A tryptophan, with its broad indole ring, stands out on a β-strand of YcgR, the flagellar brake protein that binds c-di-GMP. The surface around it is the target for a helical minibinder of 79 residues.

The target sequence is: MELKAGETLILEHTDSSGPVKRYRCRIADVSQDALTIDYPVDEKSGRTPVFMNGTKFTANYVENGRVYSFKAVFLHRVHGKIPMMLLKFGGEDSLEKIQRRDFVRVDANLDIAIHSVNGGFRPFSTLTSDIGGGGTLIILPEHLEIIEGDEVKIWLCLPMASGENVYLRLKGKVVRIFTDKRTHTDRASIQFMLSGDRERQPIIRFCFEKQLENRKKMIEWTMNHSRG

The binder starts as: SDEDEFQEELEKALRKILKELRKIMKSDLSPKEKKKKAKRLLNENSPVMKEAMAGPGPSRAVEPLVEKIFQVIDEIMDQ

Here is the predicted structure of the unmutated complex.
């Protein structure tokens, strides 16, 4: 496996108080321990962020349906006709293969119920903000005693494209709790603790169906507006 | 009140679902057929299941019913 110029890189970054954000960029140049990239674009907003020198990223390299993950540090901007960024990384030996299906996350507002394993808070129900094969981000109601590290039981409803609703009971762990500064709503990031493919496959199928649906809508919109 | 009456109807519907799932589990159908019937039953009762999971949160009466439903589903799926 070899990092190549022209290929896509997805950078993940969070400040201490917010969700993990994803930024898309392209590799402009590769050396033994450094990458030159064009300016990353926020995948959701389309905006170009301002990063400080020393910002740490988890970088995800997507090639031939495979995803490789590595740590990178923003060193400084590179001056030229096109503004670019220089990242330091541990070299090609630092890349770790990850499951593509666990990398995929989709925006979805799904019905979800959360129970404490240890009895530290009473069960509650809410909506997800996003979901993927590895976990979900949920909206927390006010006045809960849920904390980071809590083990939870999860009831989840997946409305599949067929019209079938798939109901799952899952285990999970609360990884982060934070307040969204724009909306002043509390959020929790939950990592799924799946026991096997019976639980994993419906989640992955849902995410895949949602991605395909979004791509079809984008294609139809583009063709309608470009052809009149 | 209307809220109390709605809660009672929800509990009745959940007990009905649980009864039907137990009937499927105890039947002499093959494991594949039991799984099929259980999935169909849950899909046909999707509004009841969604209401039990959504709203202001599981009530003290609803939570144990839904947990029992999931327990029977797990038993069927593990056959």
């Amino acid at each position: 496996m070899e990092l190549k110029a022209g290929e896509t890189l997805i950078l993940e970054h969070t400040d201490s108080s917010g969700p993990v954000k994803r930024y898309r960029c392209r590799i402009a140049d590769v050396s033994q321990d450094a990458l030159t990239i064009d300016y990353p674009v926020d995948e959701k907003s389309g905006r170009t962020p301002v990063f400080m020198n020393g910002t740490k990223f988890t970088a995800n390299y997507v090639e031939n349906g495979r995803v490789y993950s590595f740590k990178a540090v923003f060193l400084h901007r590179v001056h030229g006709k096109i503004p670019m960024m220089l990242l330091k990384f541990g070299g090609e030996d630092s890349l770790e293969k990850i499951q593509r299906r666990d990398f995929v996350r989709v925006d979805a507002n799904l019905d979800i119920a959360i129970h404490s394993v240890n009895g530290g808070f009473r069960p509650f129900s809410t909506l997800t903000s996003d979901i993927g094969g590895g976990g979900t981000l949920i909206i927390l109601p006010e006045h809960l005693e849920i904390i980071e590290g809590d083990e939870v039981k999860i009831w989840l409803c997946l409305p599949m494209a067929s019209g079938e609703n798939v109901y799952l009971r899952l285990k999970g762990k609360v990884v982060r709790i934070f307040t969204d500064k724009r909306t002043h709503t509390d959020r929790a990031s939950i990592q799924f603790m799946l026991s096997g493919d019976r639980e994993r496959q419906p989640i992955i199928r849902f995410c895949f169906e949602k991605q395909l649906e979004n791509r079809k809508k984008m294609i139809e919109w583009t063709m309608n507006h470009s052809r009149g | 009140s209307d809220e109390d009456e709605f809660q009672e109807e929800l509990e009745k519907a959940l007990r009905k679902i649980l009864k039907e799932l137990r009937k499927i589990m105890k039947s002499d159908l093959s494991p594949k057929e039991k799984k099929k019937k259980a999935k169909r039953l849950l899909n046909e009762n999707s509004p009841v299941m969604k209401e039990a999971m959504a709203g202001p949160g599981p009530s003290r009466a609803v939570e144990p019913l839904v947990e029992k439903i999931f327990q029977v589903i797990d038993e069927i799926m593990d056959q």

All the structures and outcomes here are computed from a structural model, so they are plausible predictions that no experiment has checked. Each design is made from the running best and compared with it.

The first design, G57Y, ranks worse than the starting binder. It replaces a loop glycine with a large aromatic residue, which may restrict the shapes the loop can take. Neither version can be placed reliably on the target, so contacts offer no explanation, and G57 stays.

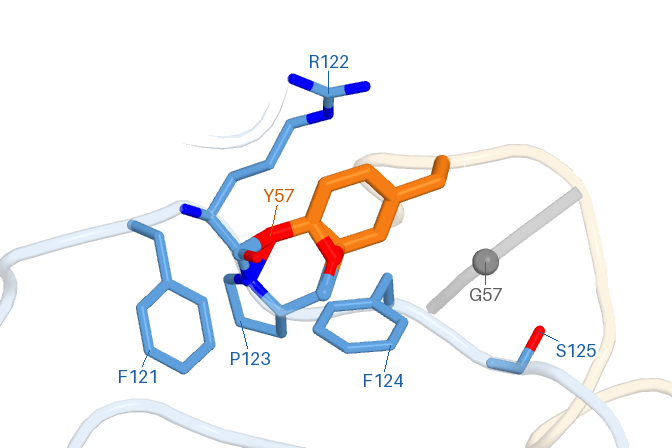
G57Y near target residues F121, R122, P123, F124 and S125, with the old side chain in gray, the new one in orange and the target's residues in blue. Each close-up shows one of several predicted models, with close polar atoms joined by dashes; the text counts only contacts that most of the models share.

With D74E, in the binder's third helix, predicted affinity rises. The binder now has a defined position on the target, in which E74 forms a salt bridge with target R169. Glutamate has the same charge as aspartate but is a methylene longer, and that reach probably helps it meet the arginine. This design becomes the running best.

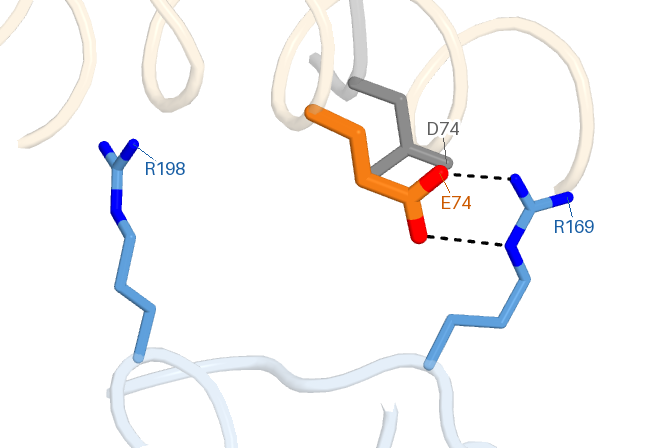
D74E with target residues R169 and R198.

N43Q, in the second helix, leaves the ranking about where it was. Binder N43 hydrogen bonds to the backbone of target N165, and the longer glutamine reaches the backbone of G163 as well. Either amide seems to suit this spot, perhaps because the added bond is offset by the cost of ordering a longer side chain. The running best keeps N43.

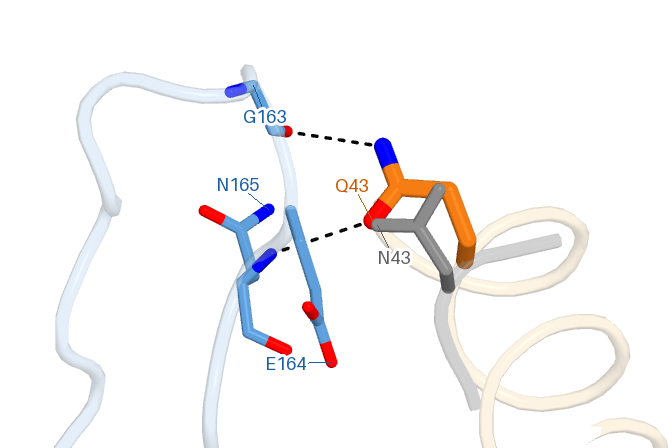
N43Q beside target residues G163, E164 and N165.

K39R/M53I, a pair of mutations in the second helix, is predicted to strengthen binding greatly. Position 39 only grazes target E164, whether as lysine or arginine. M53 lies against target W155, L156, C157 and Y167, with a backbone hydrogen bond to S125, whereas I53 confines itself to the aromatic W155 and Y167. Elsewhere, binder E67 settles against target K153 and binder E74 gains a salt bridge with target R198, while the binder's P58 leaves target P123 and W155.

A compact, branched side chain on the aromatic rings may let the helices seat better, but neither mutation is tested alone, so the credit belongs to the pair. Both are carried forward.

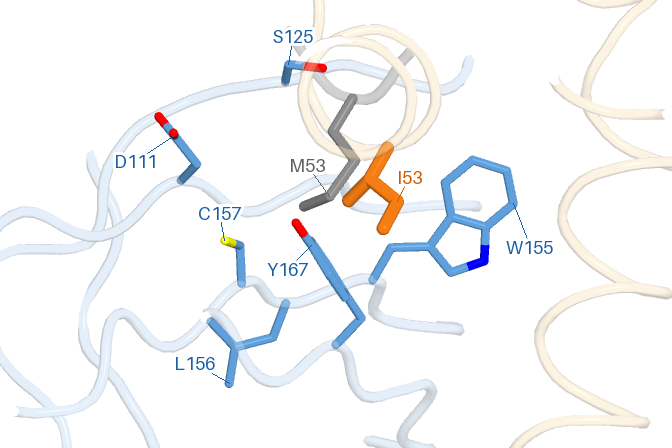
M53I among target residues D111, S125, W155, L156, C157 and Y167.

P58W ranks far worse. In the running best this loop proline has no consistent contact with the target, yet with tryptophan the binder loses its well-defined placement. The proline may hold the loop in a useful shape, or the indole may be too bulky to fit. P58 is retained.

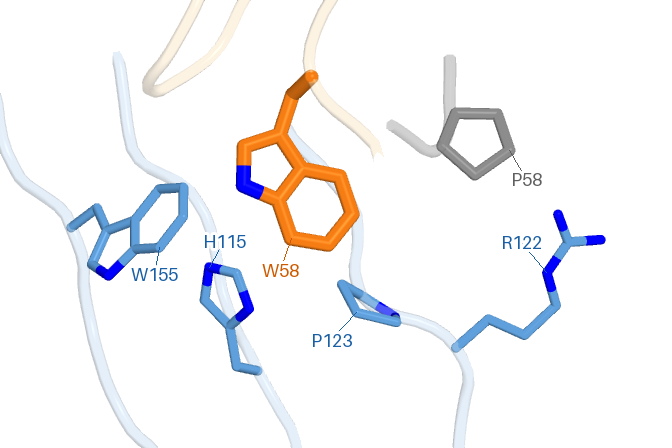
P58W laid onto the earlier design's pose, with target residues H115, R122, P123 and W155.

Predicted affinity falls with E67D, in the third helix. Binder E67 rests against target K153, W155 and R169, forms salt bridges with the lysine and arginine, and hydrogen bonds to the tryptophan. Aspartate keeps the salt bridges but gives up the packing and the hydrogen bond, and farther along the helix E74 and M77 lose their hold on target R198. Charge alone appears insufficient here, and the longer E67 stays.

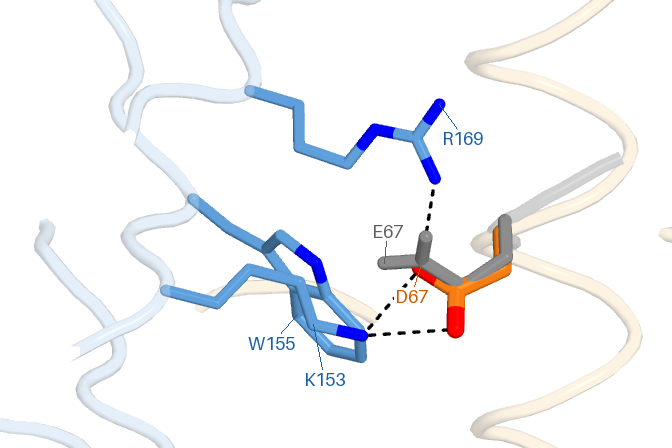
E67D with target residues K153, W155 and R169.

E63M, a turn earlier in the same helix, is predicted to weaken binding sharply. Binder E63 lies against target H115 and W155 and pairs with the charge of K153. Methionine could offer similar packing but cannot form a salt bridge, which may be why the model finds no convincing arrangement for this complex. The mutation is dropped.

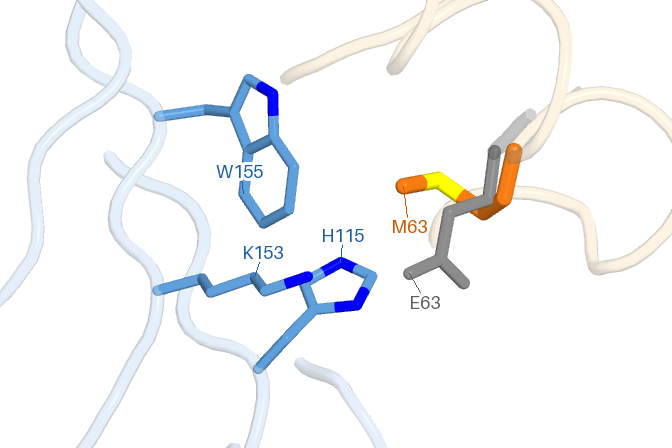
E63M with target residues H115, K153 and W155.

The design carrying N43E ranks far worse. In the running best, N43 only brushes target G163, E164 and N165, but with glutamate the binder's position becomes uncertain. Since the similarly sized glutamine was tolerated earlier, charge is the likely cause. Glutamate brings a negative charge near target E164 and cannot donate a hydrogen bond to a backbone carbonyl. N43 remains.

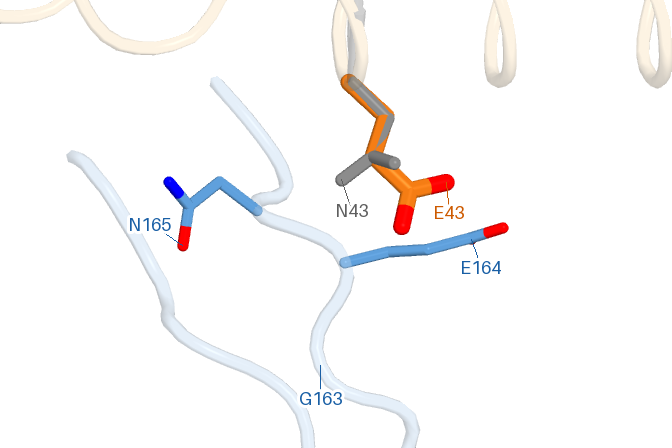
N43E laid onto the earlier design's pose, beside target residues G163, E164 and N165.

S46N, in the second helix, raises predicted affinity. The serine hydrogen bonds to target N165, while the asparagine rests against N165 and hydrogen bonds to Y167 instead. Binder K50 also comes to lie on Y167, although the salt bridge from binder E74 to target R198 is lost. Closer engagement of the tyrosine plausibly outweighs that loss, and N46 joins the running best.

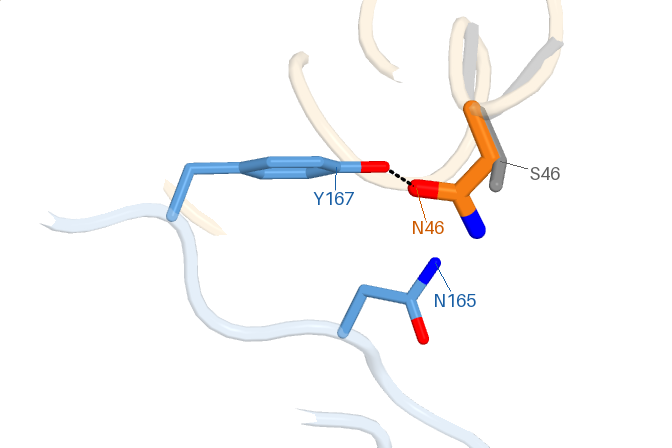
S46N with target residues N165 and Y167.

With K50I, predicted affinity falls steeply. The lysine, in the second helix, lies along target Y167, whereas isoleucine makes only glancing contact with D111, C157, N165 and Y167. Binder R60 picks up target P123, but binder E67 no longer packs against target K153. A shorter side chain branched close to the backbone seems a poor substitute for lysine's long, flexible one, so K50 is kept.

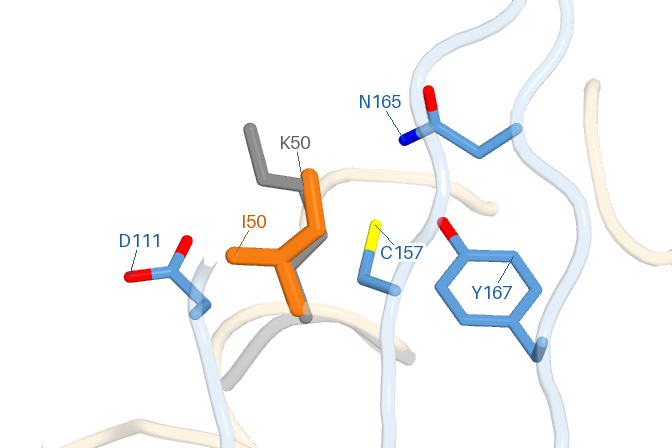
K50I among target residues D111, C157, N165 and Y167.

N46S/K50L also ranks far worse, and the binder has no dependable placement. The pair removes the asparagine that hydrogen bonds to target Y167 together with the lysine that lies against it. A looser hold on that tyrosine is a reasonable explanation, though this design cannot divide the blame between the mutations. Neither is kept.

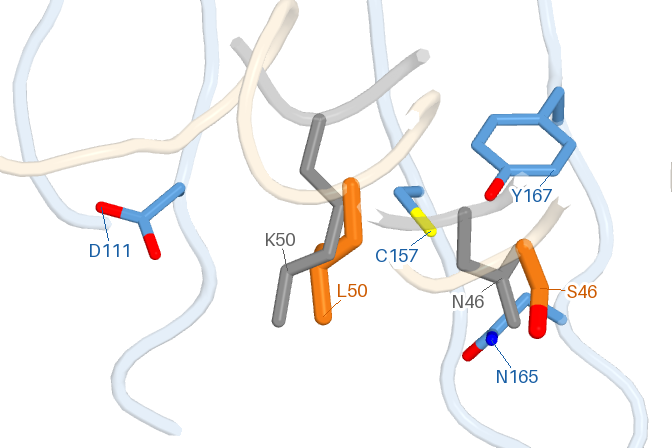
N46S/K50L with target residues D111, C157, N165 and Y167.

P58W, now made in the binder that carries N46, is again predicted to weaken binding greatly. This time the proline rests on target F124, and once more the tryptophan variant cannot be positioned with confidence. Seeing the same result with and without a steady proline contact suggests that the trouble lies in loop shape or bulk. The running best is unchanged.

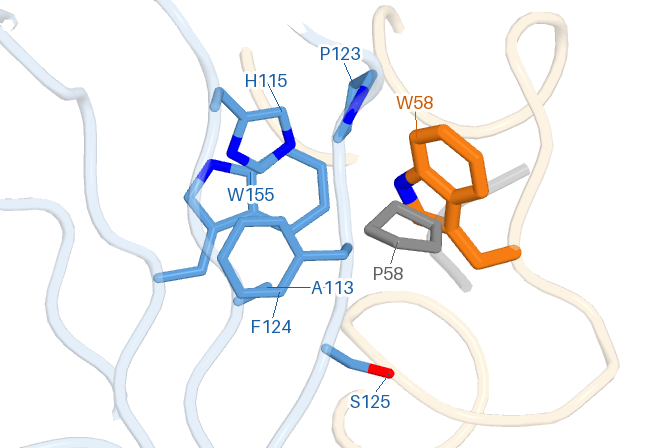
P58W laid onto the earlier design's pose, with target residues A113, H115, P123, F124, S125 and W155.

P58V/E74L brings a large fall in predicted affinity and leaves the complex without a clear arrangement. Valine replaces the loop proline that touches target F124, and leucine removes the charge that pairs with target R169. Either loss could matter, given the earlier designs at these positions, but their effects cannot be separated here. P58 and E74 both stay.

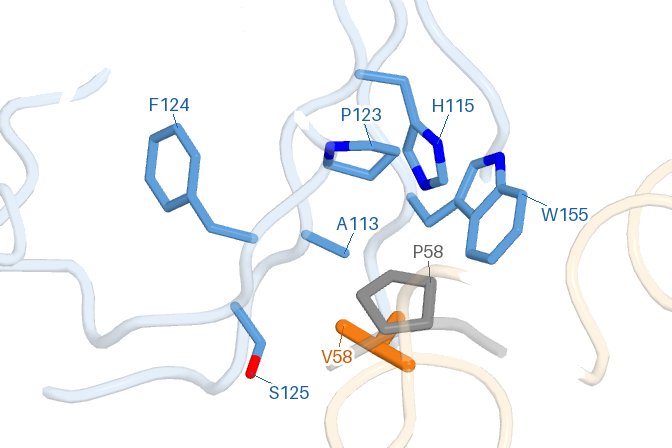
P58V with target residues A113, H115, P123, F124, S125 and W155.

Q71D, in the third helix, ranks better. Glutamine hardly reaches target R169, while aspartate forms a salt bridge with it. Position 71 lies between binder E67 and E74 on the same helical face, so the new carboxylate probably helps by extending an acidic cluster around the arginine. This design is the new running best.

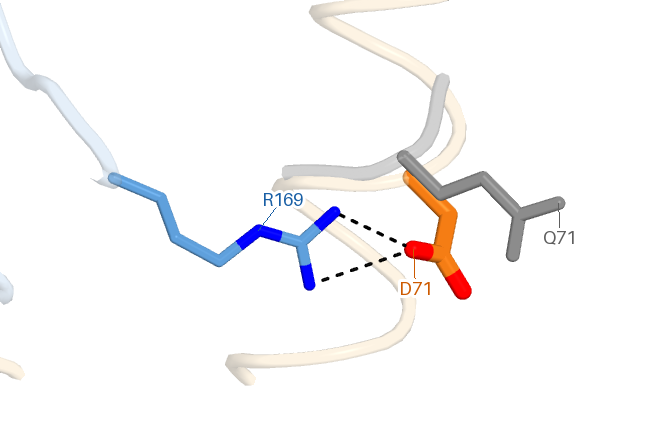
Q71D with target residue R169.

K50L on its own is predicted to weaken binding. Leucine keeps the lysine's contact with target Y167 and adds one with C157, so the contacts do not account for the loss. Since isoleucine also fares poorly, lysine's flexibility or its charge may matter, perhaps through a longer-range attraction to target D111. K50 stays.

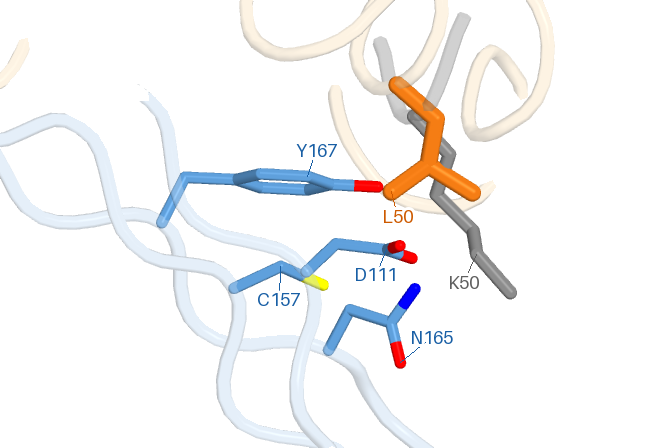
K50L among target residues D111, C157, N165 and Y167.

M77D, near the end of the third helix, leaves predicted affinity essentially unchanged. Methionine and aspartate both only skim target R198, and the new charge forms no salt bridge. Binder I53 gains packing against target D111 and I112 and a backbone hydrogen bond to S125, with no evident benefit. M77 is retained.

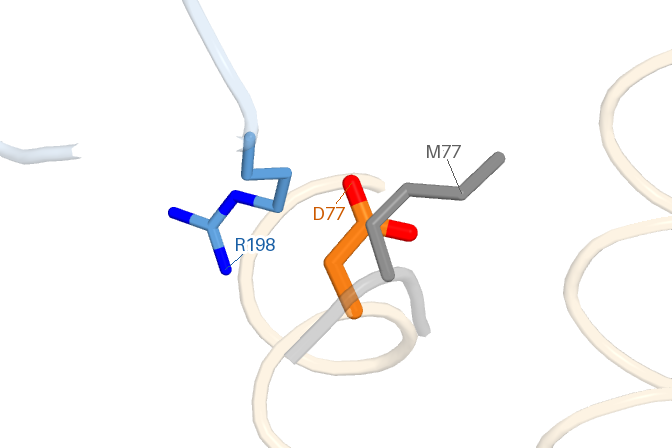
M77D with target residue R198.

The best design overall carries K39R/S46N/M53I/Q71D/D74E. It ranks far better than the start, and its interface is predicted with confidence.

Its sequence is: SDEDEFQEELEKALRKILKELRKIMKSDLSPKEKKKKARRLLNENNPVMKEAIAGPGPSRAVEPLVEKIFDVIEEIMDQ

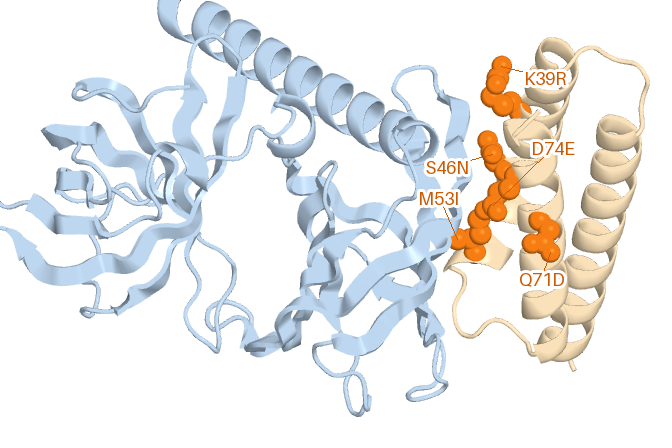
The whole final complex, with the target in pale blue, the binder in pale orange and the side chains that differ from the start as orange spheres.

Against this target, the predictions favor a binder that covers the aromatic W155 and Y167 and sets acidic side chains against the basic K153, R169 and R198. The binder's second helix surrounds Y167 with L42, M49, K50 and the hydrogen-bonding amide of N46. I53, a compact hydrophobic residue introduced together with R39, spans both target rings, and A54 sits against target D111. At position 43, a neutral amide suits the target backbone around N165.

On the third helix, E63, V66, E67 and F70 cover target W155, with F70 also reaching Y167, L168 and R169. Binder E67, D71 and E74 gather around target R169, E67 also pairs with K153, and D78 pairs with R198. Length appears to count alongside charge, since glutamate ranks above aspartate at 67 and 74, while aspartate is enough to form a salt bridge at 71.

The predictions disfavor an acid at binder position 43, methionine in place of E63, isoleucine or leucine in place of K50, and large aromatic residues in place of the loop's G57 and P58. They also give little reward for added contacts alone, as N43Q and M77D both make new ones and rank about the same as the designs they come from.